# Substitutions in a minibinder for a Bacteroidota ArsR family transcriptional regulator

Target sequence: MKRVDRIDEKIIELYQNDARITNKAVANIIGVAPSTALERTRRLEELGVFTGYHASVNPSFLGIRLLAMIAVRLSKHDPNAVHRFQSHVMALPEVRDVYHVAGENDFLVHVAVRDSEHLRAVVLEGITAQEEVEHVETNLIFGHGRDPILQSAWEKRPF

Starting binder: GRPRITYDQARATLEFILDSPNPSLPPERVARYRRLLAAIPPDDPEPIEPDSELSPFMEGLVSASLGDDGTLTLRYADGTVETISDDGYTRVPQ

The two are predicted to dock like this:
């Protein structure tokens, strides 16, 4: 198990908050020399701490007006059926996230679509038409919030 | 805070409700949803104005679910549940 120190945690926080932050700004905020911030950041990259850098996009500029979570139950739970379904839905252009879950359903599929016609087409043609699918329920999403900063969980938080 | 829903999102939501395959939605409910839909400007990505008649409807609607049997279930913040299915329509107030 690889554990980062508190300076590294601060660097990780700064990059999560603004991926365009400069090394000079990082060094200034955490109170170290720029060469120290650079070396630590490069080490974090080499360790695979940063898995990617992505822009957040307002979906209305892409014609996305409807978000939904599609709950899916498969008829069979053998690894091949699960893998085929997961691979298929991950390839659909409307799919943003796929969650393999425990409980009554096997998957939660987060989709972003133009309108109700598009949503029904994705559900019918993209999901329900798969032979592995036994049951589907479509739930509209009216709100979505995400904190871009993952907090360190190494210390217990008082509740 | 939940981000405010835009006019475009409200349109898409109302169209989703009105596109229900079941004819059991009562005419007065259809008329209400169509009236709300008619109040939406075309292609407007802006957040719904607080004084719009859409605002209390969209703020009050907390869940819209469609089952693969065609049943549409609408849940509201005041506890009201509307169920639209092949077997009929129910509206259970709080």
């Amino acid at each position: 198990m690889k554990r980062v120190d508190r300076i590294d945690e601060k660097i990780i926080e700064l990059y999560q908050n603004d991926a365009r932050i400069t090394n000079k700004a990082v060094a200034n905020i955490i109170g170290v020399a720029p060469s120290t911030a650079l070396e630590r950041t490069r080490r974090l990259e080499e360790l695979g701490v940063f898995t990617g850098y992505h822009a957040s996009v307002n979906p209305s500029f892409l014609g996305i007006r409807l978000l939904a979570m599609i709950a899916v139950r498969l008829s069979k739970h053998d690894p091949n059926a699960v893998h085929r379904f997961q691979s298929h839905v991950m390839a659909l252009p409307e799919v943003r996230d796929v969650y393999h879950v425990a409980g009554e359903n096997d998957f939660l599929v987060h989709v972003a679509v133009r309108d109700s016609e598009h949503l029904r087409a994705v559900v019918l043609e993209g999901i329900t038409a798969q032979e592995e699918v036994e049951h589907v329920e479509t739930n509209l999403i009216f709100g979505h919030g995400r904190d871009p900063i993952l907090q360190s969980a190494w210390e217990k938080r008082p509740f | 805070g939940r981000p405010r829903i835009t006019y475009d999102q409200a349109r898409a939501t109302l169209e989703f409700i009105l596109d229900s395959p079941n004819p059991s939605l009562p005419p007065e409910r259809v008329a209400r949803y169509r009236r709300l839909l008619a109040a939406i400007p075309p292609d407007d990505p802006e957040p719904i104005e607080p004084d719009s008649e859409l605002s209390p409807f969209m703020e009050g609607l907390v869940s819209a679910s469609l089952g693969d049997d065609g049943t549409l279930t609408l849940r509201y913040a005041d506890g009201t549940v509307e169920t639209i299915s092949d077997d009929g329509y129910t509206r259970v107030p709080q």

All structures and binding outcomes here were computed, with no experimental measurement behind them.

## R2→F/A12→Q/T13→L/L66→K

Binder R2 and T13 packed against target F142, and A12 against target R65 and L66. The binder's own L66 made a backbone hydrogen bond with target T138.

In predicted binding, this variant was a step backward from the starting design. L13 and K66 preserved their contacts, but F2 left F142, and both Q12 and binder D8 lost R65. The larger glutamine may have crowded that patch.

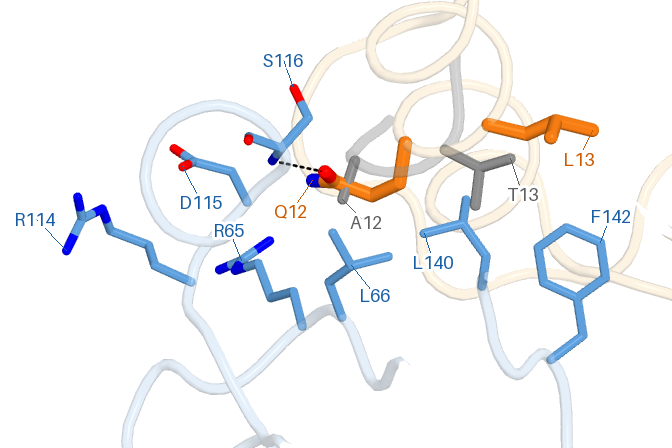
A12→Q/T13→L near target R65, L66 and F142, with old side chains gray, new ones orange and target residues blue. Only one of the repeated predictions is pictured each time, with dashes for its possible hydrogen bonds; the text follows the consensus of the predictions, so the two can differ.

## R2→E/I5→Y/L61→M/L66→F

Binder R2, I5 and L61 all lay against target F142, while L66 paired with target T138.

The modelled grip loosened. Y5 and M61 held F142, and F66 added packing on target R120, but E2 disengaged. Binder A12 lost target R65 and S65 lost its bond to target N139, suggesting an unfavorable shift.

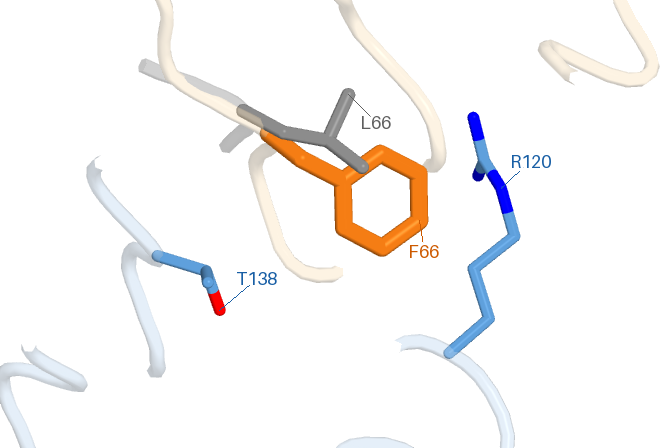
L66→F beside target R120 and T138.

## L66→I

Binder L66, bonded through its backbone to target T138, was exchanged for its isomer.

The predicted consequence for complex formation was a loss. The bond survived, but the binder's first helix lost packing on target R65 and a hydrogen bond to R120. Leucine's particular shape may have helped seat that helix.

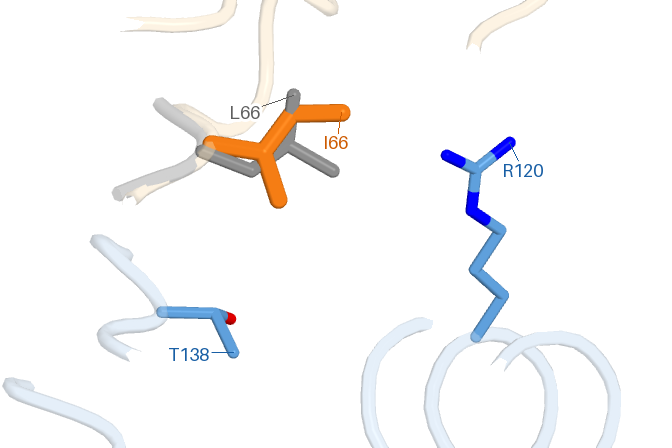
L66→I near target R120 and T138.

## Q9→E/A12→E/D19→V/I48→A

Binder Q9 grazed target R65, A12 packed on target R65 and L66, and D19 hydrogen-bonded to target S116. I48 had no stable contact.

Predicted affinity fell sharply, and no reliable pose emerged. Crowding at position 12 or removal of the polar group at 19 could have contributed.

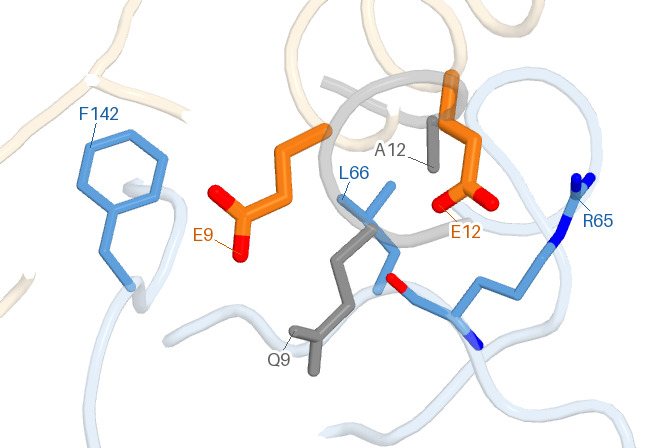
A12→E/Q9→E overlaid on the earlier pose, near target R65, L66 and F142.

## P3→R/D19→V/S65→N/L72→A

Binder D19 and S65 hydrogen-bonded to target S116 and N139, respectively. P3 and L72 made no lasting contact.

Computed binding took a step backward. N65 bonded to both target E137 and N139, but V19 lost S116, and the first helix shed packing on target R65, S116 and F142. Those losses plausibly outweighed the added bonding.

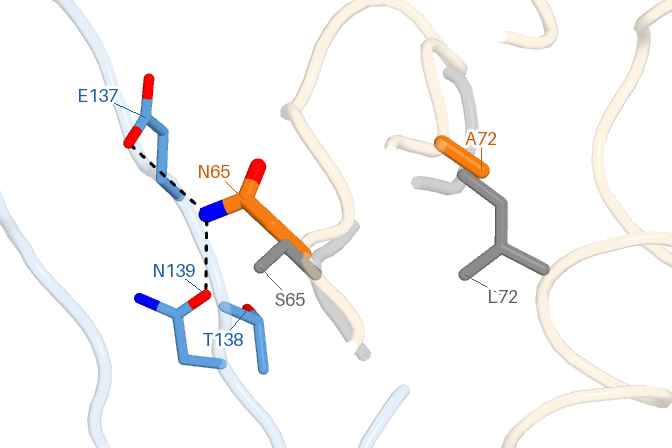
S65→N/L72→A with target E137, T138 and N139.

## D19→E/L61→F/S65→Y/D68→K

Binder D19 engaged target S116, L61 met F142, and S65 bonded to N139. D68 packed against and hydrogen-bonded to target H135 and V136.

The predicted grip was greatly weakened, leaving no dependable pose. Reversing the charge of the well-connected D68 was one possible cause, and added bulk at 61 and 65 another.

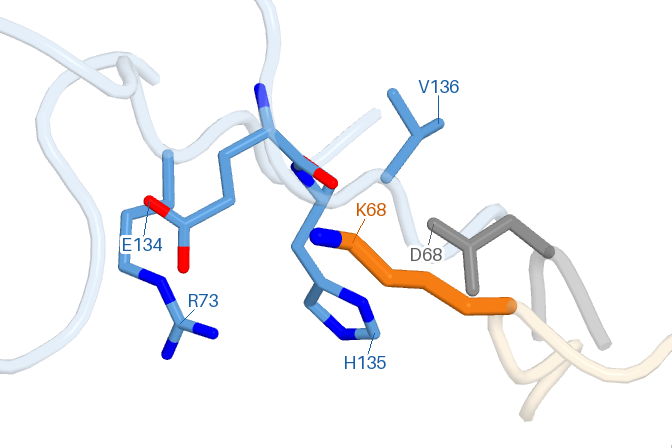
D68→K overlaid on the earlier pose, near target R73, E134, H135 and V136.

## R32→E/S63→G/G67→S/D86→E

Binder S63 brushed target F142, and G67 brushed V136. R32 and D86 had no steady partner on the target.

The modelled effect on complex formation was a gain, and this variant became the working design. G63 still brushed F142, while S67 lightly touched target H135, V136 and E137. Serine, less flexible than glycine, may have steadied the binding strand, although no substitution was tested alone.

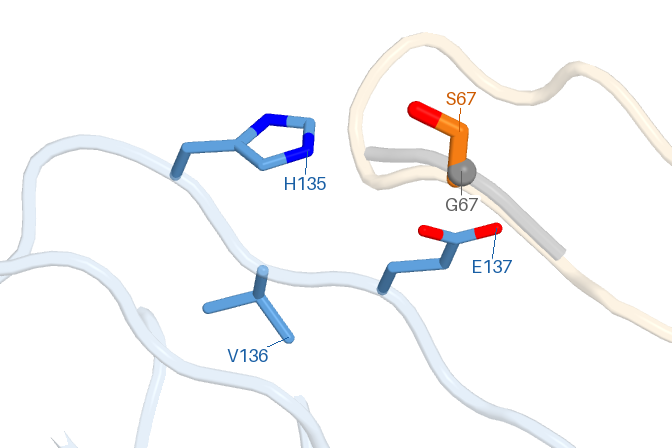
G67→S alongside target H135, V136 and E137.

## I5→R/S20→N/P56→R/V92→T

Binder I5 packed on target F142, and S20 skimmed R120. P56 and V92 lacked stable target contacts.

Predicted affinity rose, making this the new working design. R5 still packed on F142, as arginine's long side chain can against an aromatic ring. The other contacts were also unchanged, leaving the gain unexplained.

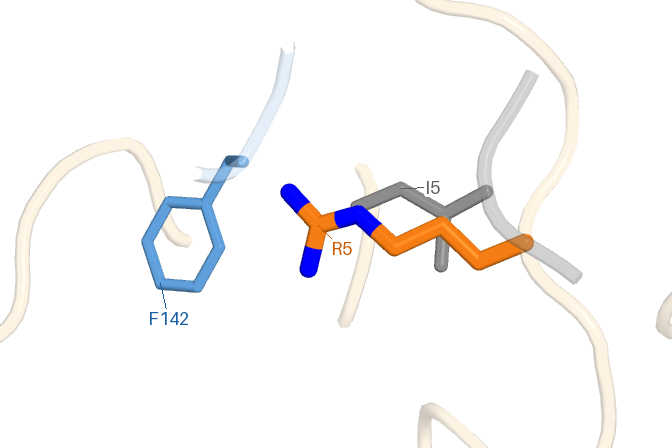
I5→R beside target F142.

## V81→T

Binder V81, in the third strand, had no steady target contact.

For predicted binding, threonine was neither a clear gain nor a loss, and it was not kept. T81 also stayed off the target. Elsewhere, a hydrogen bond between binder D19 and target R120 lapsed at no evident cost.

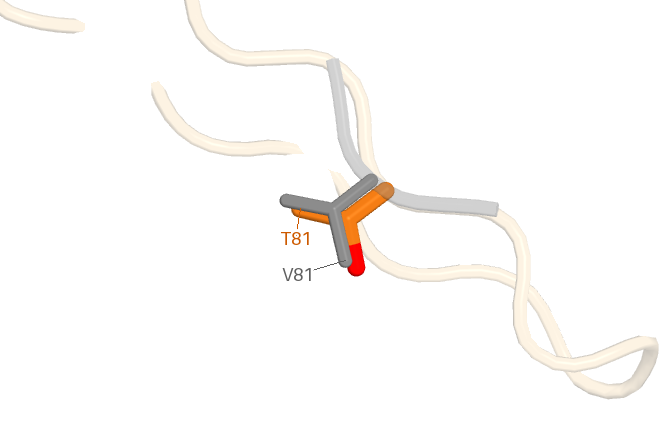
V81→T, with no target residue close enough to draw.

## P93→V

Binder P93 lay in the terminal loop, away from the target.

The computed grip stayed about as it was, and proline was retained. V93 formed no stable contact either, probably explaining the indifference.

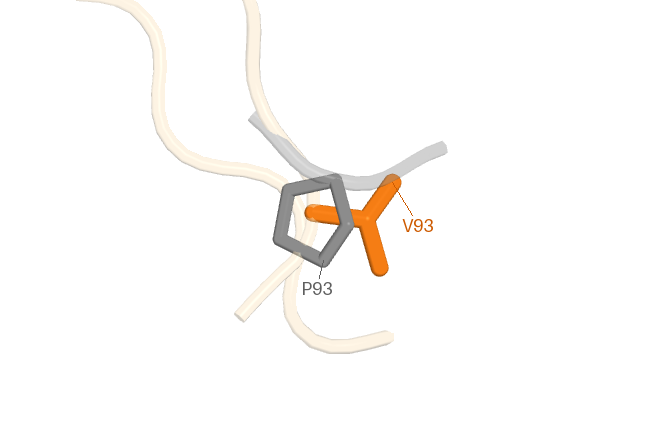
P93→V, with no target residue nearby.

## A12→R

Binder A12 packed against target R65 and L66.

The predicted result for the complex was a loss. R12 kept those contacts and reached target D115, but brought a positive charge close to R65, and binder A64 lost target F142. Bulk probably hurt, with repulsion adding to the cost.

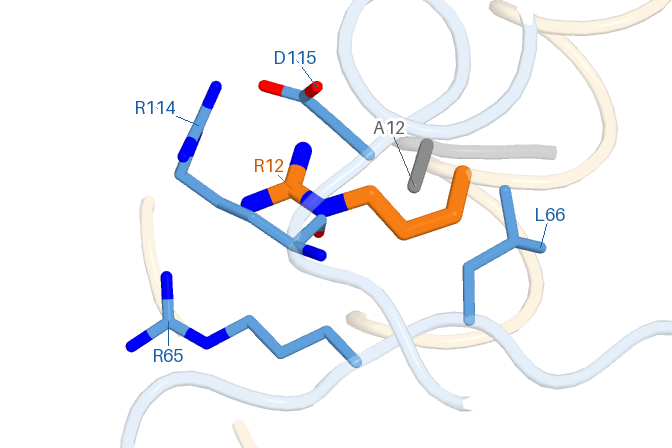
A12→R among target R65, L66, R114 and D115.

## R5→E/A12→M/E15→R/F16→Y

Binder R5 rested on target F142, A12 on R65 and L66, and F16 on L119 and L140. E15 grazed target D115 and S116.

Predicted affinity dropped steeply, without a trustworthy pose. Tyrosine's hydroxyl may have suited the leucine patch poorly, but the charge reversals and larger residue at 12 were also suspects.

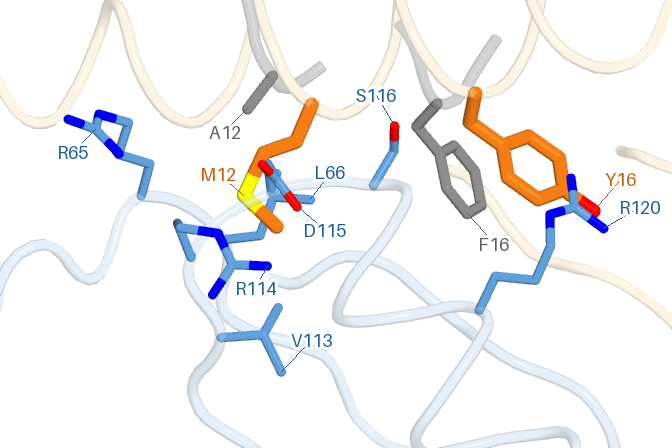
F16→Y/A12→M overlaid on the earlier pose, near target R65, L66, S116 and R120.

## R2→V/A12→W/T13→F/L66→Y

Binder R2 and T13 contacted target F142, A12 met target R65 and L66, and binder L66 paired with T138.

In modelled binding, this was a long step backward. V2 shifted to target G143, F13 added L140, and Y66 bonded to R120. W12 kept its partners, but binder D8 lost its salt bridge to target R65, and binder S65 traded its N139 bond for one to E137. The aromatics may have forced a poorer fit.

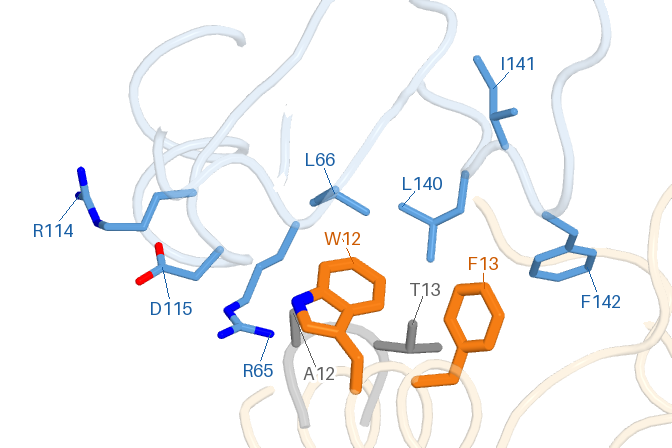
A12→W/T13→F against target R65, L66, L140 and F142.

## A12→M/T13→H/L66→N/S67→K

Binder A12 and T13 packed on target R65, L66 and F142. Binder L66 paired with T138, and S67 skimmed H135 through E137.

The predicted grip loosened greatly. M12 exchanged target L66 for D115, H13 added L140, N66 kept its backbone bond, and K67 packed on H135 and E137. Binder D8 again lost target R65, and S65 its bond to N139, suggesting a similar displacement.

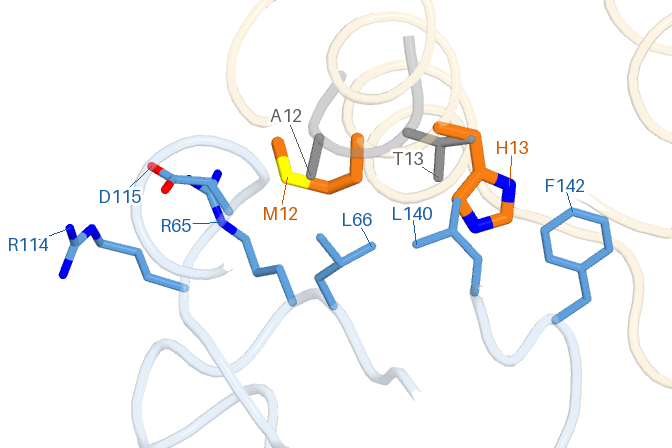
A12→M/T13→H near target R65, D115, L140 and F142.

## Q9→H/L61→M/A64→E/L66→I

Binder Q9 brushed target R65, L61 met F142, and L66 paired with T138. A64 bonded to the backbone of target L140 and packed on L140 and F142.

Modelled complex formation suffered a large loss, with no convincing pose. Glutamate probably fitted badly against those hydrophobic residues, and L66→I had already been unfavorable alone.

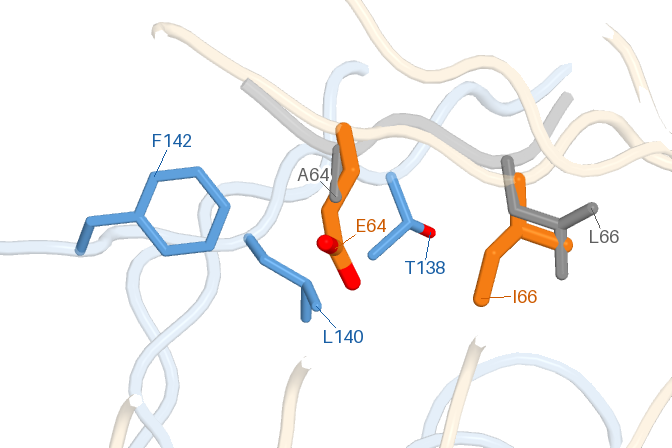
A64→E/L66→I overlaid on the earlier pose, with target T138, L140 and F142.

## Y33→R

Binder Y33, in the second helix, made no lasting target contact.

Predicted affinity remained about level, and tyrosine stayed. R33 found no partner either, so its charge probably mattered little.

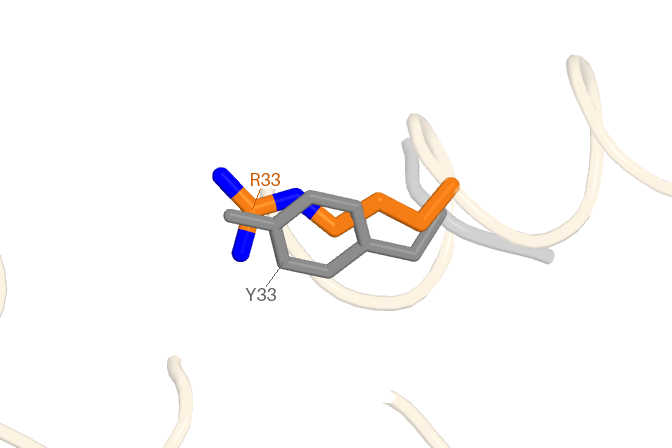
Y33→R, with no target residue in close range.

## P21→A

Binder P21, just beyond the first helix, touched target R120 only lightly.

For predicted binding, alanine was an improvement, and it entered the working design. A21 had no steady target contact, so the gain lacked a direct explanation. Removing proline may have relaxed the loop.

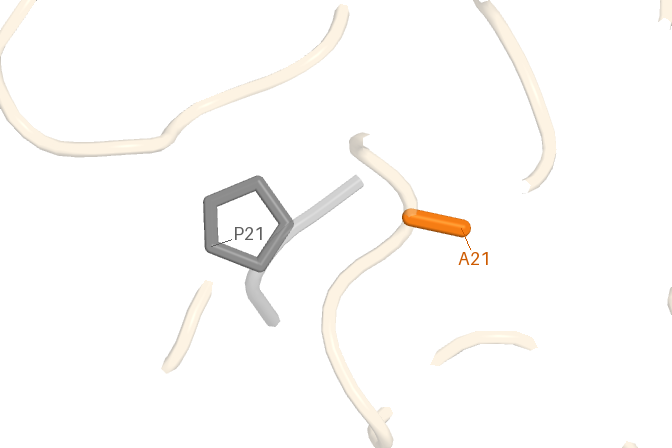
P21→A, with the old binder overlaid on the new pose and no target residue nearby.

## T83→I

Binder T83, in the third strand, stayed clear of the target.

The computed grip was essentially unchanged, and the substitution was set aside. I83 remained off the interface, while binder Q9 gained packing on target R65 without evident benefit.

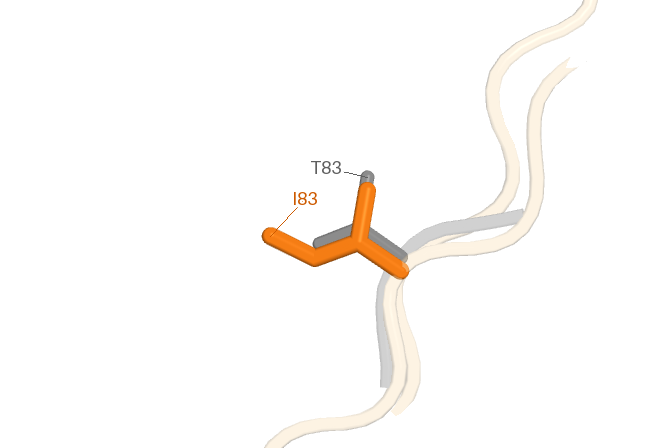
T83→I, with no target residue close enough to show.

## The final design and the target's preferences

The best design combined R32→E/S63→G/G67→S/D86→E, I5→R/S20→N/P56→R/V92→T and P21→A. It had a confidently modelled interface and was predicted to bind far better than the start.

Final binder: GRPRRTYDQARATLEFILDNANPSLPPERVAEYRRLLAAIPPDDPEPIEPDSELSRFMEGLVGASLSDDGTLTLRYADGTVETISEDGYTRTPQ

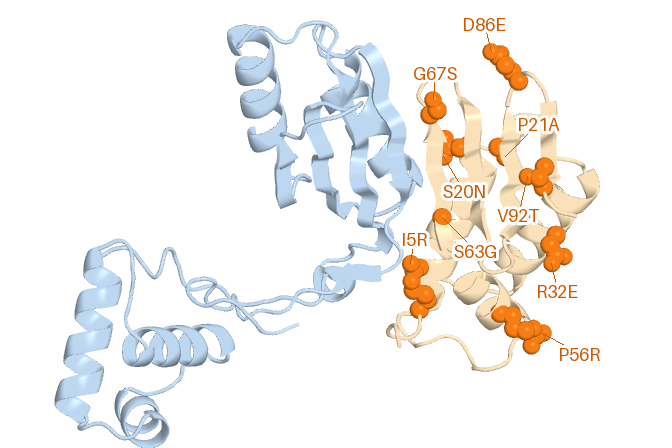
The final complex, with the target pale blue, the binder pale orange and substituted side chains as orange spheres.

The predictions favored a binder strand paired with the target's, through backbone bonds from A64 to L140, L66 to T138 and D68 to V136. The preferred side chains were alanine at 64, leucine at 66, and polar S65 and D68 for bonding to target N139 and H135. Binder R5, T13, L61 and A64 surrounded target F142, with R5 also bonding to its backbone.

On the first helix, the models favored acidic D8 opposite target R65, small A12 against target R65 and L66, aromatic F16 on L119 and L140, and polar D19 at S116.

Every variant that enlarged binder position 12 or replaced binder L66 had weaker predicted binding, although only A12→R and L66→I were tested alone. Combined variants also cautioned against bulk at 13, charge at 64 and charge reversal at 68. The predicted gains came with the main contacts preserved and changes mostly at the interface's edge or beyond it.